A tyrosine on one strand of the target sits amid a cluster of binder side chains, with hydrophobic patches and charged residues close by. The target is a DUF1795 domain-containing protein from Brevibacterium, and the binder is a 63-residue minibinder that meets it with two helices and the loop between them.

Target sequence: MPDLGDECPISVEFAVDPRWTDAGGVSGYQVYANGEERLVSVNCYAWGGDDPESVTDDAMNVILTDPGSRVVTEKAGEIPGGVYWTVQGELGASSVRSIGGMESVFYGAVAGLRDEGRLYRVSVEMAAKKDDAEAAAVYALMLPTVRFAGEPVTPPPGLK

Starting binder: MSLVQEFFDAFKSLAKEFPGFRSFFVDQMEQRFRSLEKELEDDPEAVRELRELMDEFRREFRR

Every complex here is a computed model, and every binding outcome is a prediction drawn from such models, not a measurement. Replacements are always in the binder, and each design is compared with the template, the best design so far.

## Design 1: F21→A, E39→V

Loop residue F21 rests on target E37, L39, I99 and A127, while the binder's E39, in helix 2, forms a salt bridge with target R118. Do F21→A and E39→V give better affinity than the starting template has?

Prediction: Yes, better affinity. This becomes the template.

A21 only grazes target L39 and I99, and V39 lies against target A46. Perhaps the phenylalanine crowds the loop, or valine suits its nonpolar neighbour; the two effects cannot be separated.

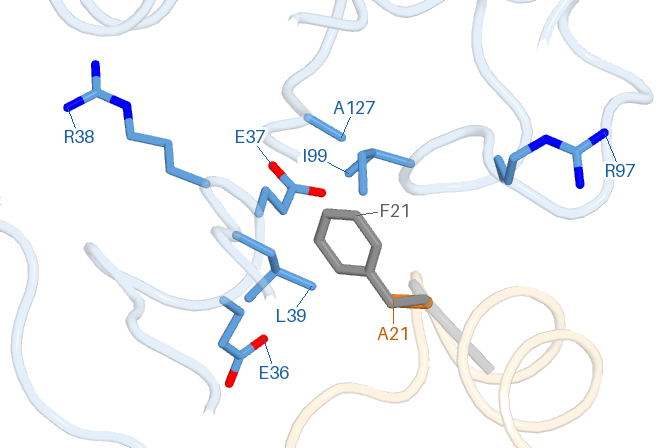
F21→A beside target E37, L39, I99 and A127, with the old side chain gray, the new one orange and target residues blue. Throughout, dashed lines are the polar contacts of just the one model drawn; the text counts only contacts that most of the models share.

## Design 2: E6→D, A21→V

E6 in helix 1 just brushes target V26, and A21 is marginally in contact with target L39 and I99. Are E6→D and A21→V affinity-enhancing, affinity-reducing or affinity-neutral?

Prediction: Affinity-reducing.

D6 stays peripheral, while V21 settles against target L39 and I99. Added contact need not help: a branched side chain may strain this loop, though aspartate could also weaken helix 1.

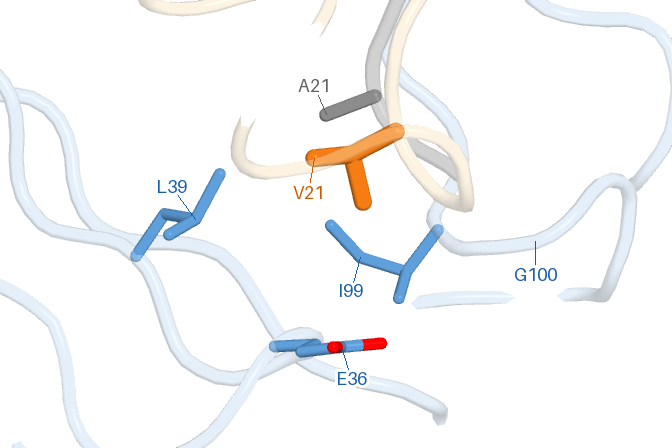
A21→V near target L39 and I99.

## Design 3: S23→D, D27→S, Q31→D

In helix 2, S23 hydrogen-bonds to the backbone of target V96, D27 pairs with target R97, and Q31 hydrogen-bonds to target Y45. Suppose S23→D, D27→S and Q31→D were present. Would binding be poorer?

Prediction: Yes, poorer.

D31 forms salt bridges with target R97 and R121 but approaches the acidic target D58 and E125. S27 touches target V96 and R97 without a charge pair. Both D23 and F24 lack the former hydrogen bonds to target V96, which may loosen this end of the helix.

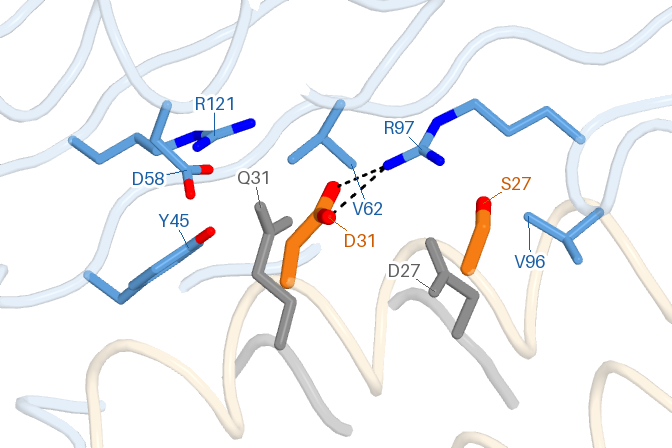
Q31→D and D27→S near target Y45, D58, R97 and R121.

## Design 4: F24→A, R32→Q

The ring of F24 in helix 2 lies on target S41 and R97. R32 hydrogen-bonds to target G28 and N43 and leans on Y45. With F24→A and R32→Q, would you call the binder stronger or weaker?

Prediction: Neither; comparable to the template, which stays.

A24 keeps the backbone hydrogen bond to target V96, and Q32 still reaches target N43 and Y45. These surviving contacts, with Q28 now resting on target Y29, may cushion the loss of the ring.

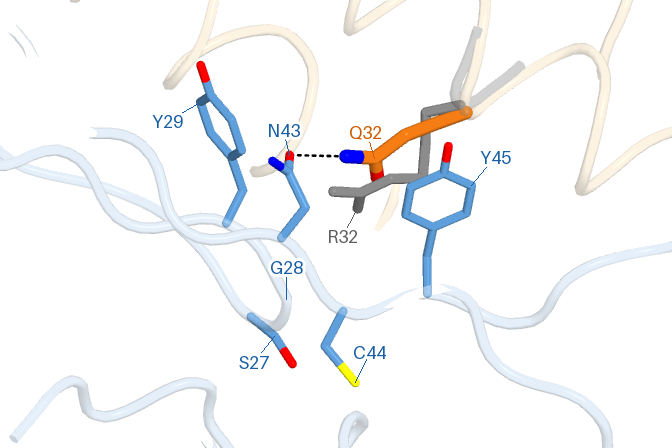
R32→Q near target G28, N43 and Y45.

## Design 5: D27→S, Q31→D, L36→Q

D27 and Q31 engage target R97 and Y45 respectively, while L36 in helix 2 has no lasting target contact. Suppose D27→S, Q31→D and L36→Q were introduced. What would happen to binding?

Prediction: Probably little change, so the template stays.

S27 hydrogen-bonds to target R97, D31 again meets both arginines and acids, and Q36 bonds to the backbone of target A46. Keeping S23, adding Q36, or both could explain the difference from design 3.

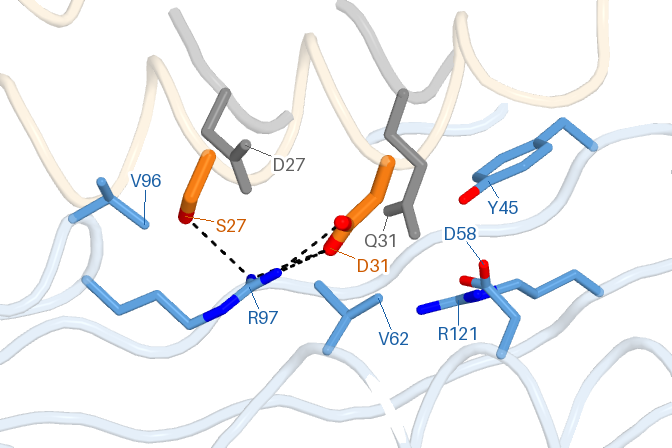
Q31→D and D27→S beside target D58, V96, R97 and R121.

## Design 6: F25→I, Q31→D

F25 in helix 2 spans target Y29 and L39, and Q31 bonds to target Y45. Judge the variant with F25→I and Q31→D: does binding drop?

Prediction: Yes, it drops sharply.

I25 touches target L39 but not Y29, D31 pairs with target R97 and R121, and S23 and F24 lose their hydrogen bonds to target V96. Since design 5 tolerates D31, suspicion falls on isoleucine, whose branching next to the backbone may fit this helix poorly.

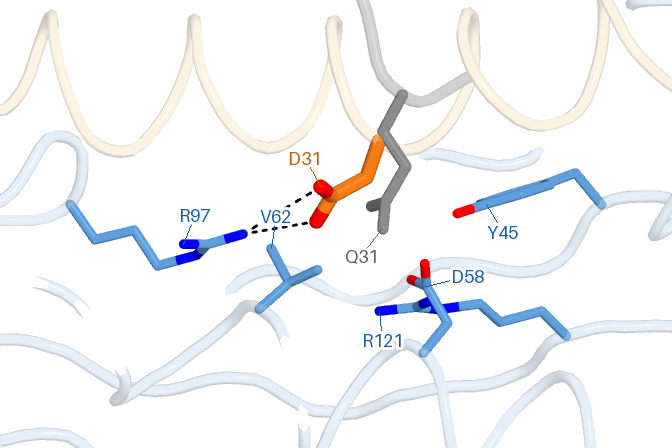
Q31→D among target Y45, D58, R97 and R121.

## Design 7: E17→K, G20→A, F25→L

E17, at the end of helix 1, skims target A23. Loop residue G20 makes a backbone hydrogen bond with target G100, and F25 covers target Y29 and L39. Do E17→K, G20→A and F25→L give better affinity than the template has?

Prediction: Yes, better affinity. All three are carried forward.

K17 hydrogen-bonds to the backbone of target A23. A20 retains the bond to target G100 and adds contact with target E37, while L25 rests on target Y29. Any of these may contribute, and position 25 apparently need not be aromatic.

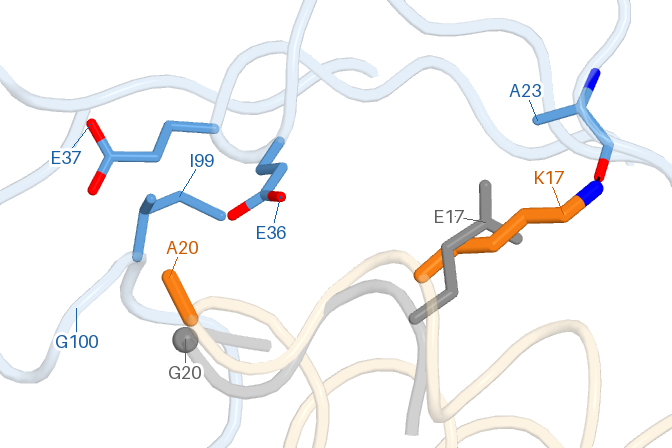
G20→A and E17→K near target A23, E37 and G100.

## Design 8: A20→H, R32→Q

A20 touches target E37 and G100. R32 now bonds to the backbone of target S27 and lies across G28 and Y45. How would you categorise the effect of A20→H and R32→Q on affinity?

Prediction: Affinity-reducing.

H20 adds a hydrogen bond to target E37, and Q32 bonds to target G28 and N43. However, Q28 loses its bond to target N43, and M29 leaves target V26 and Y29. Q32 may compete with Q28, or histidine may crowd the loop.

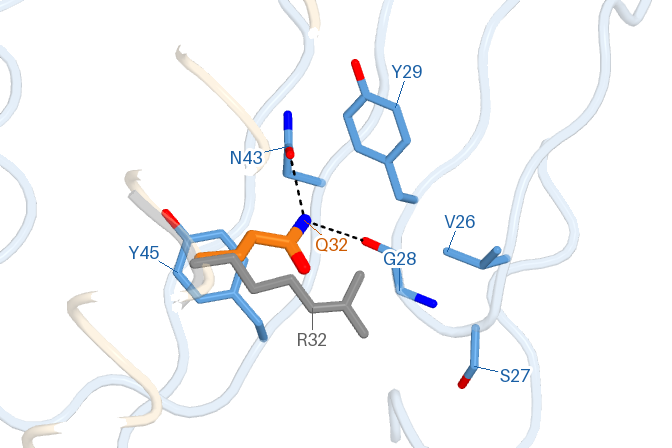
R32→Q beside target S27, G28, N43 and Y45.

## Design 9: R32→F, V39→Y

R32 contacts target S27, G28 and Y45, and V39 sits on target A46 and W47. Suppose R32→F and V39→Y were present. Would this be a poorer binder?

Prediction: Yes, a much poorer one.

F32 keeps contact with target Y45 but cannot hydrogen-bond to the backbone nearby. Y39 bonds to target R118 and gives up W47. Two bulky rings may displace helix 2, as the loss of the distant bond between S23 and target V96 suggests.

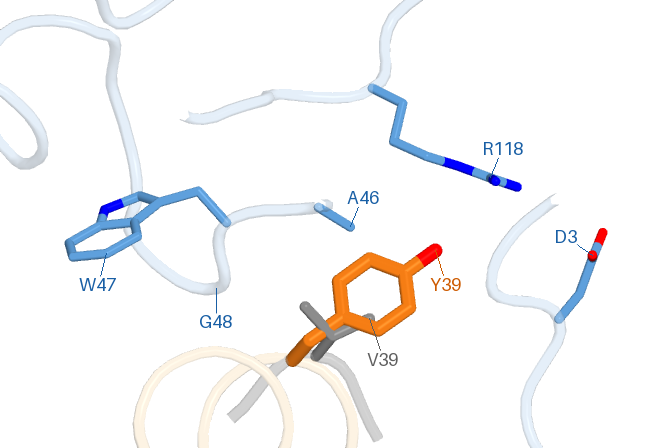
V39→Y near target A46, W47 and R118.

## Design 10: F18→L, Q31→D

Loop residue F18 spreads over target A23, V31, A33, E36 and L39, and Q31 now hydrogen-bonds to target D58. If F18→L and Q31→D were made, would the binder be stronger or weaker?

Prediction: Stronger. This is the new template.

L18 touches just target A33 and E36, while L14 and K17 close onto target A23 and P19 onto target E36. The smaller residue may let its neighbours settle. D31 pairs with target R97, this time without a close like charge, so either replacement could help.

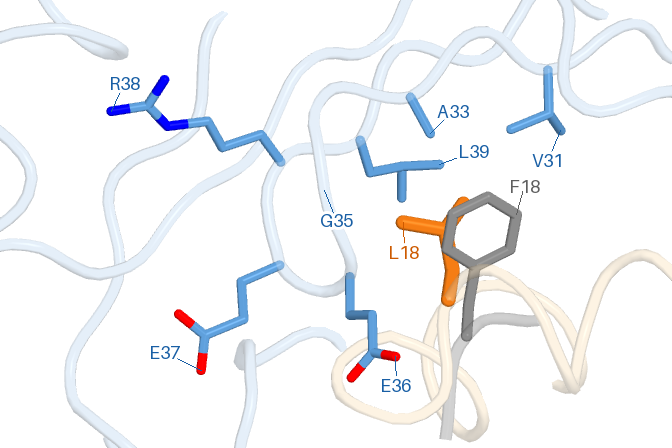
F18→L beside target V31, A33, E36 and L39.

## Design 11: S23→D, M29→L, R63→N

S23 bonds to target V96, M29 in helix 2 leans on target Y29, and the terminal R63 stays clear of the target. What would happen to binding with S23→D, M29→L and R63→N?

Prediction: It would probably weaken.

D23 still touches target V96 but cannot donate the serine's hydrogen bond. L29 loses target Y29, N63 remains uninvolved, and the salt bridge from D31 to target R97 disappears. These losses plausibly add up.

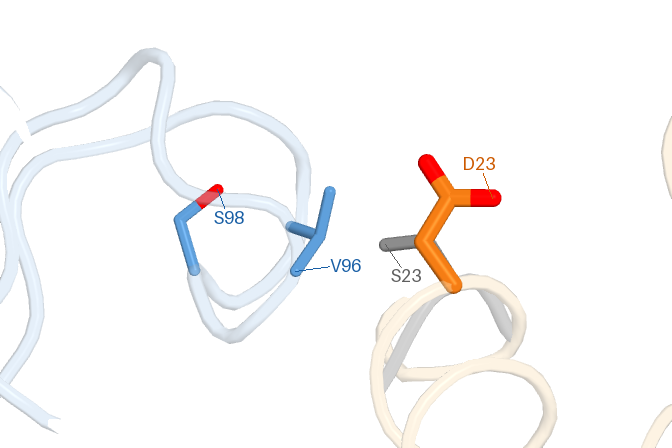
S23→D near target V96 and S98.

## Design 12: F24→V, Q28→L

F24 now nestles among target L39, R97, F106 and A127. One turn along, Q28 hydrogen-bonds to target Y29, S41 and E125. Judge F24→V with Q28→L: does binding drop?

Prediction: Yes, it drops steeply.

V24 retains only target R97 and the backbone bond to V96, while L28 touches target Y29 without hydrogen bonds. Polar target groups may be left covered and unpartnered. The ring, dispensable in design 4, may also matter more in this template.

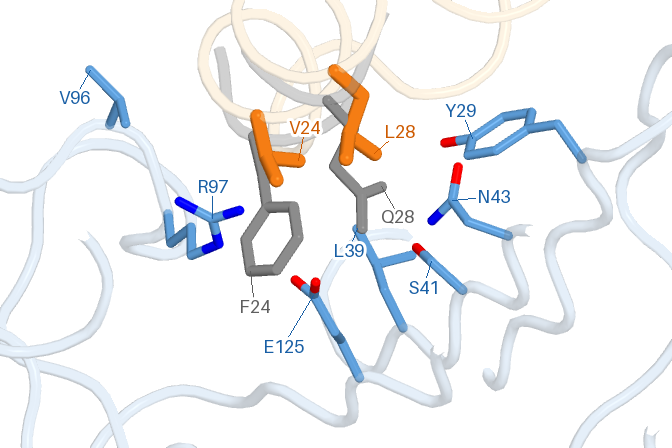
F24→V and Q28→L among target Y29, L39, S41, R97 and E125.

## Design 13: A21→L, Q28→S

A21 rests on target L39, and Q28 links target Y29, S41 and E125. Do A21→L and Q28→S give better affinity than the template has?

Prediction: No, far poorer affinity.

L21 extends to target E37 and I99, while L18 and P19 come away from target E36. S28 touches target Y29 but seems too short for the glutamine's hydrogen bonds. Loop crowding and lost polar contacts are both plausible causes.

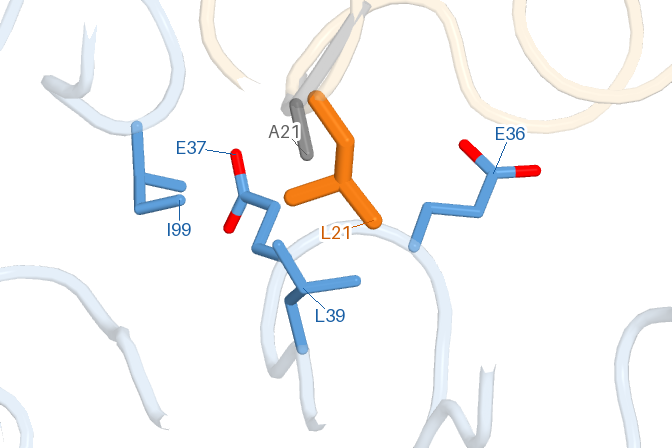
A21→L near target E36, E37, L39 and I99.

## Design 14: S23→D, L36→Q

S23 hydrogen-bonds to target V96, and L36 makes no consistent target contact. Would you class S23→D with L36→Q as affinity-enhancing, affinity-reducing or affinity-neutral?

Prediction: Affinity-neutral, so the template stays.

D23 touches target V96 without the hydrogen bond, Q36 grazes target A46, and R32 loses target G28. The serine's bond thus appears dispensable here, unless Q36 compensates in a way the contacts do not show.

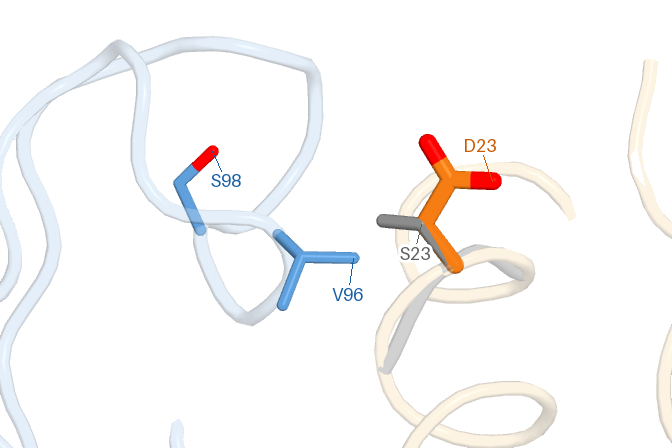
S23→D beside target V96 and S98.

## Design 15: L14→I, E37→D

L14 in helix 1 covers target A23, G24, Y29 and V31, while the binder's E37 in helix 2 has no regular target partner. Suppose L14→I and E37→D were present. Would binding be poorer?

Prediction: Yes, poorer.

I14 trades target A23 for G25, and D37 stays off the interface. Elsewhere, D31 nears the like-charged target D58 and R32 loses target G28. Isoleucine may shift the fit, or aspartate may destabilise the helix.

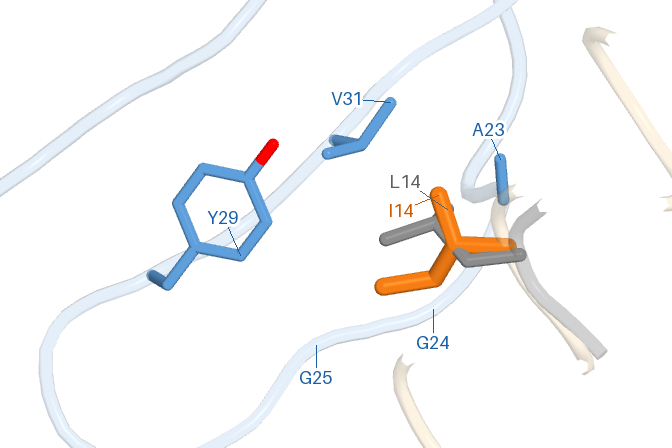
L14→I against target A23, G24, G25, Y29 and V31.

## Design 16: F24→M, L25→V

F24 contacts target L39, R97, F106 and A127, and L25 also rests on target L39. With F24→M and L25→V, would you call the binder stronger or weaker?

Prediction: Much weaker.

M24 keeps target L39 and R97 but misses F106 and A127. V25 touches target Y29 instead of L39, and L14 loses target A23 and V31. Valine branches next to the backbone, like the isoleucine in design 6, so it may share responsibility with the missing ring.

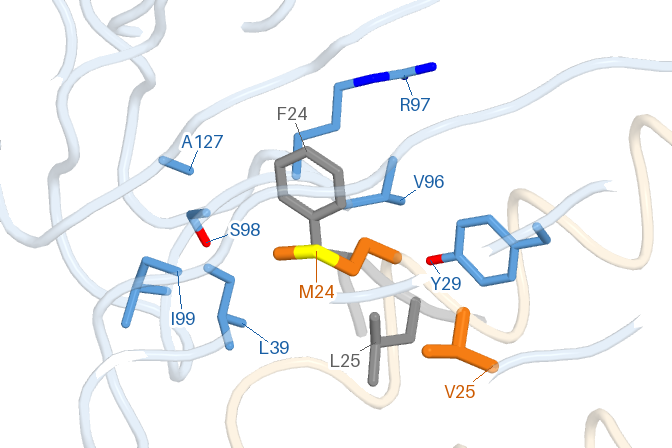
F24→M and L25→V near target Y29, L39, R97 and A127.

## What the target wants

The best overall is design 10, predicted to bind far better than the start, with a confidently modelled interface. It carries E17→K, F18→L, G20→A, F21→A, F25→L, Q31→D and E39→V.

Final binder: MSLVQEFFDAFKSLAKKLPAARSFLVDQMEDRFRSLEKVLEDDPEAVRELRELMDEFRREFRR

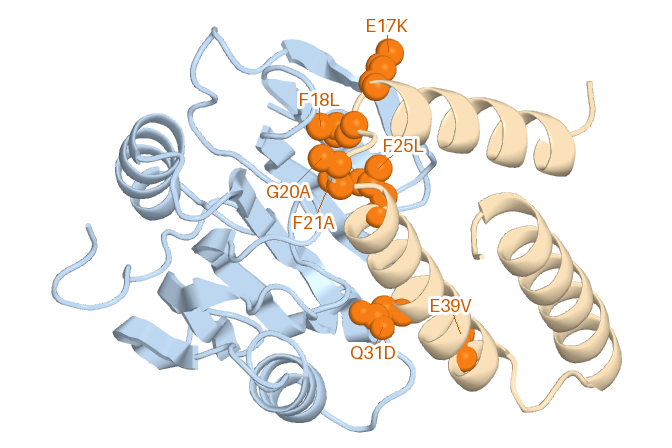
The final complex, with the target pale blue, the binder pale orange and side chains that differ from the start as orange spheres.

Because the replacements come in groups, preferences at single positions are inferences. The predictions favor a compact loop, with leucine at binder position 18 and alanines at 20 and 21, beside target E36, E37 and L39. In helix 1, they favor L14 over target Y29 and V31, with K17 bonding to the backbone of target A23.

Helix 2 carries most of the modelled interface. It favors an aromatic F24 against target L39, F106 and A127, leucine at 25, and Q28 hydrogen-bonding to target Y29, S41 and E125. The acidic D27 and D31 meet target R97, although D31 risks repulsion from nearby target acids. Further along, R32 and S35 bond to the target backbone, and a modest hydrophobic V39 lies on target A46 and W47.

The predictions argue against larger side chains at binder positions 20 and 21, isoleucine or valine at 25, removing the amide at 28, and placing aromatic rings at both 32 and 39.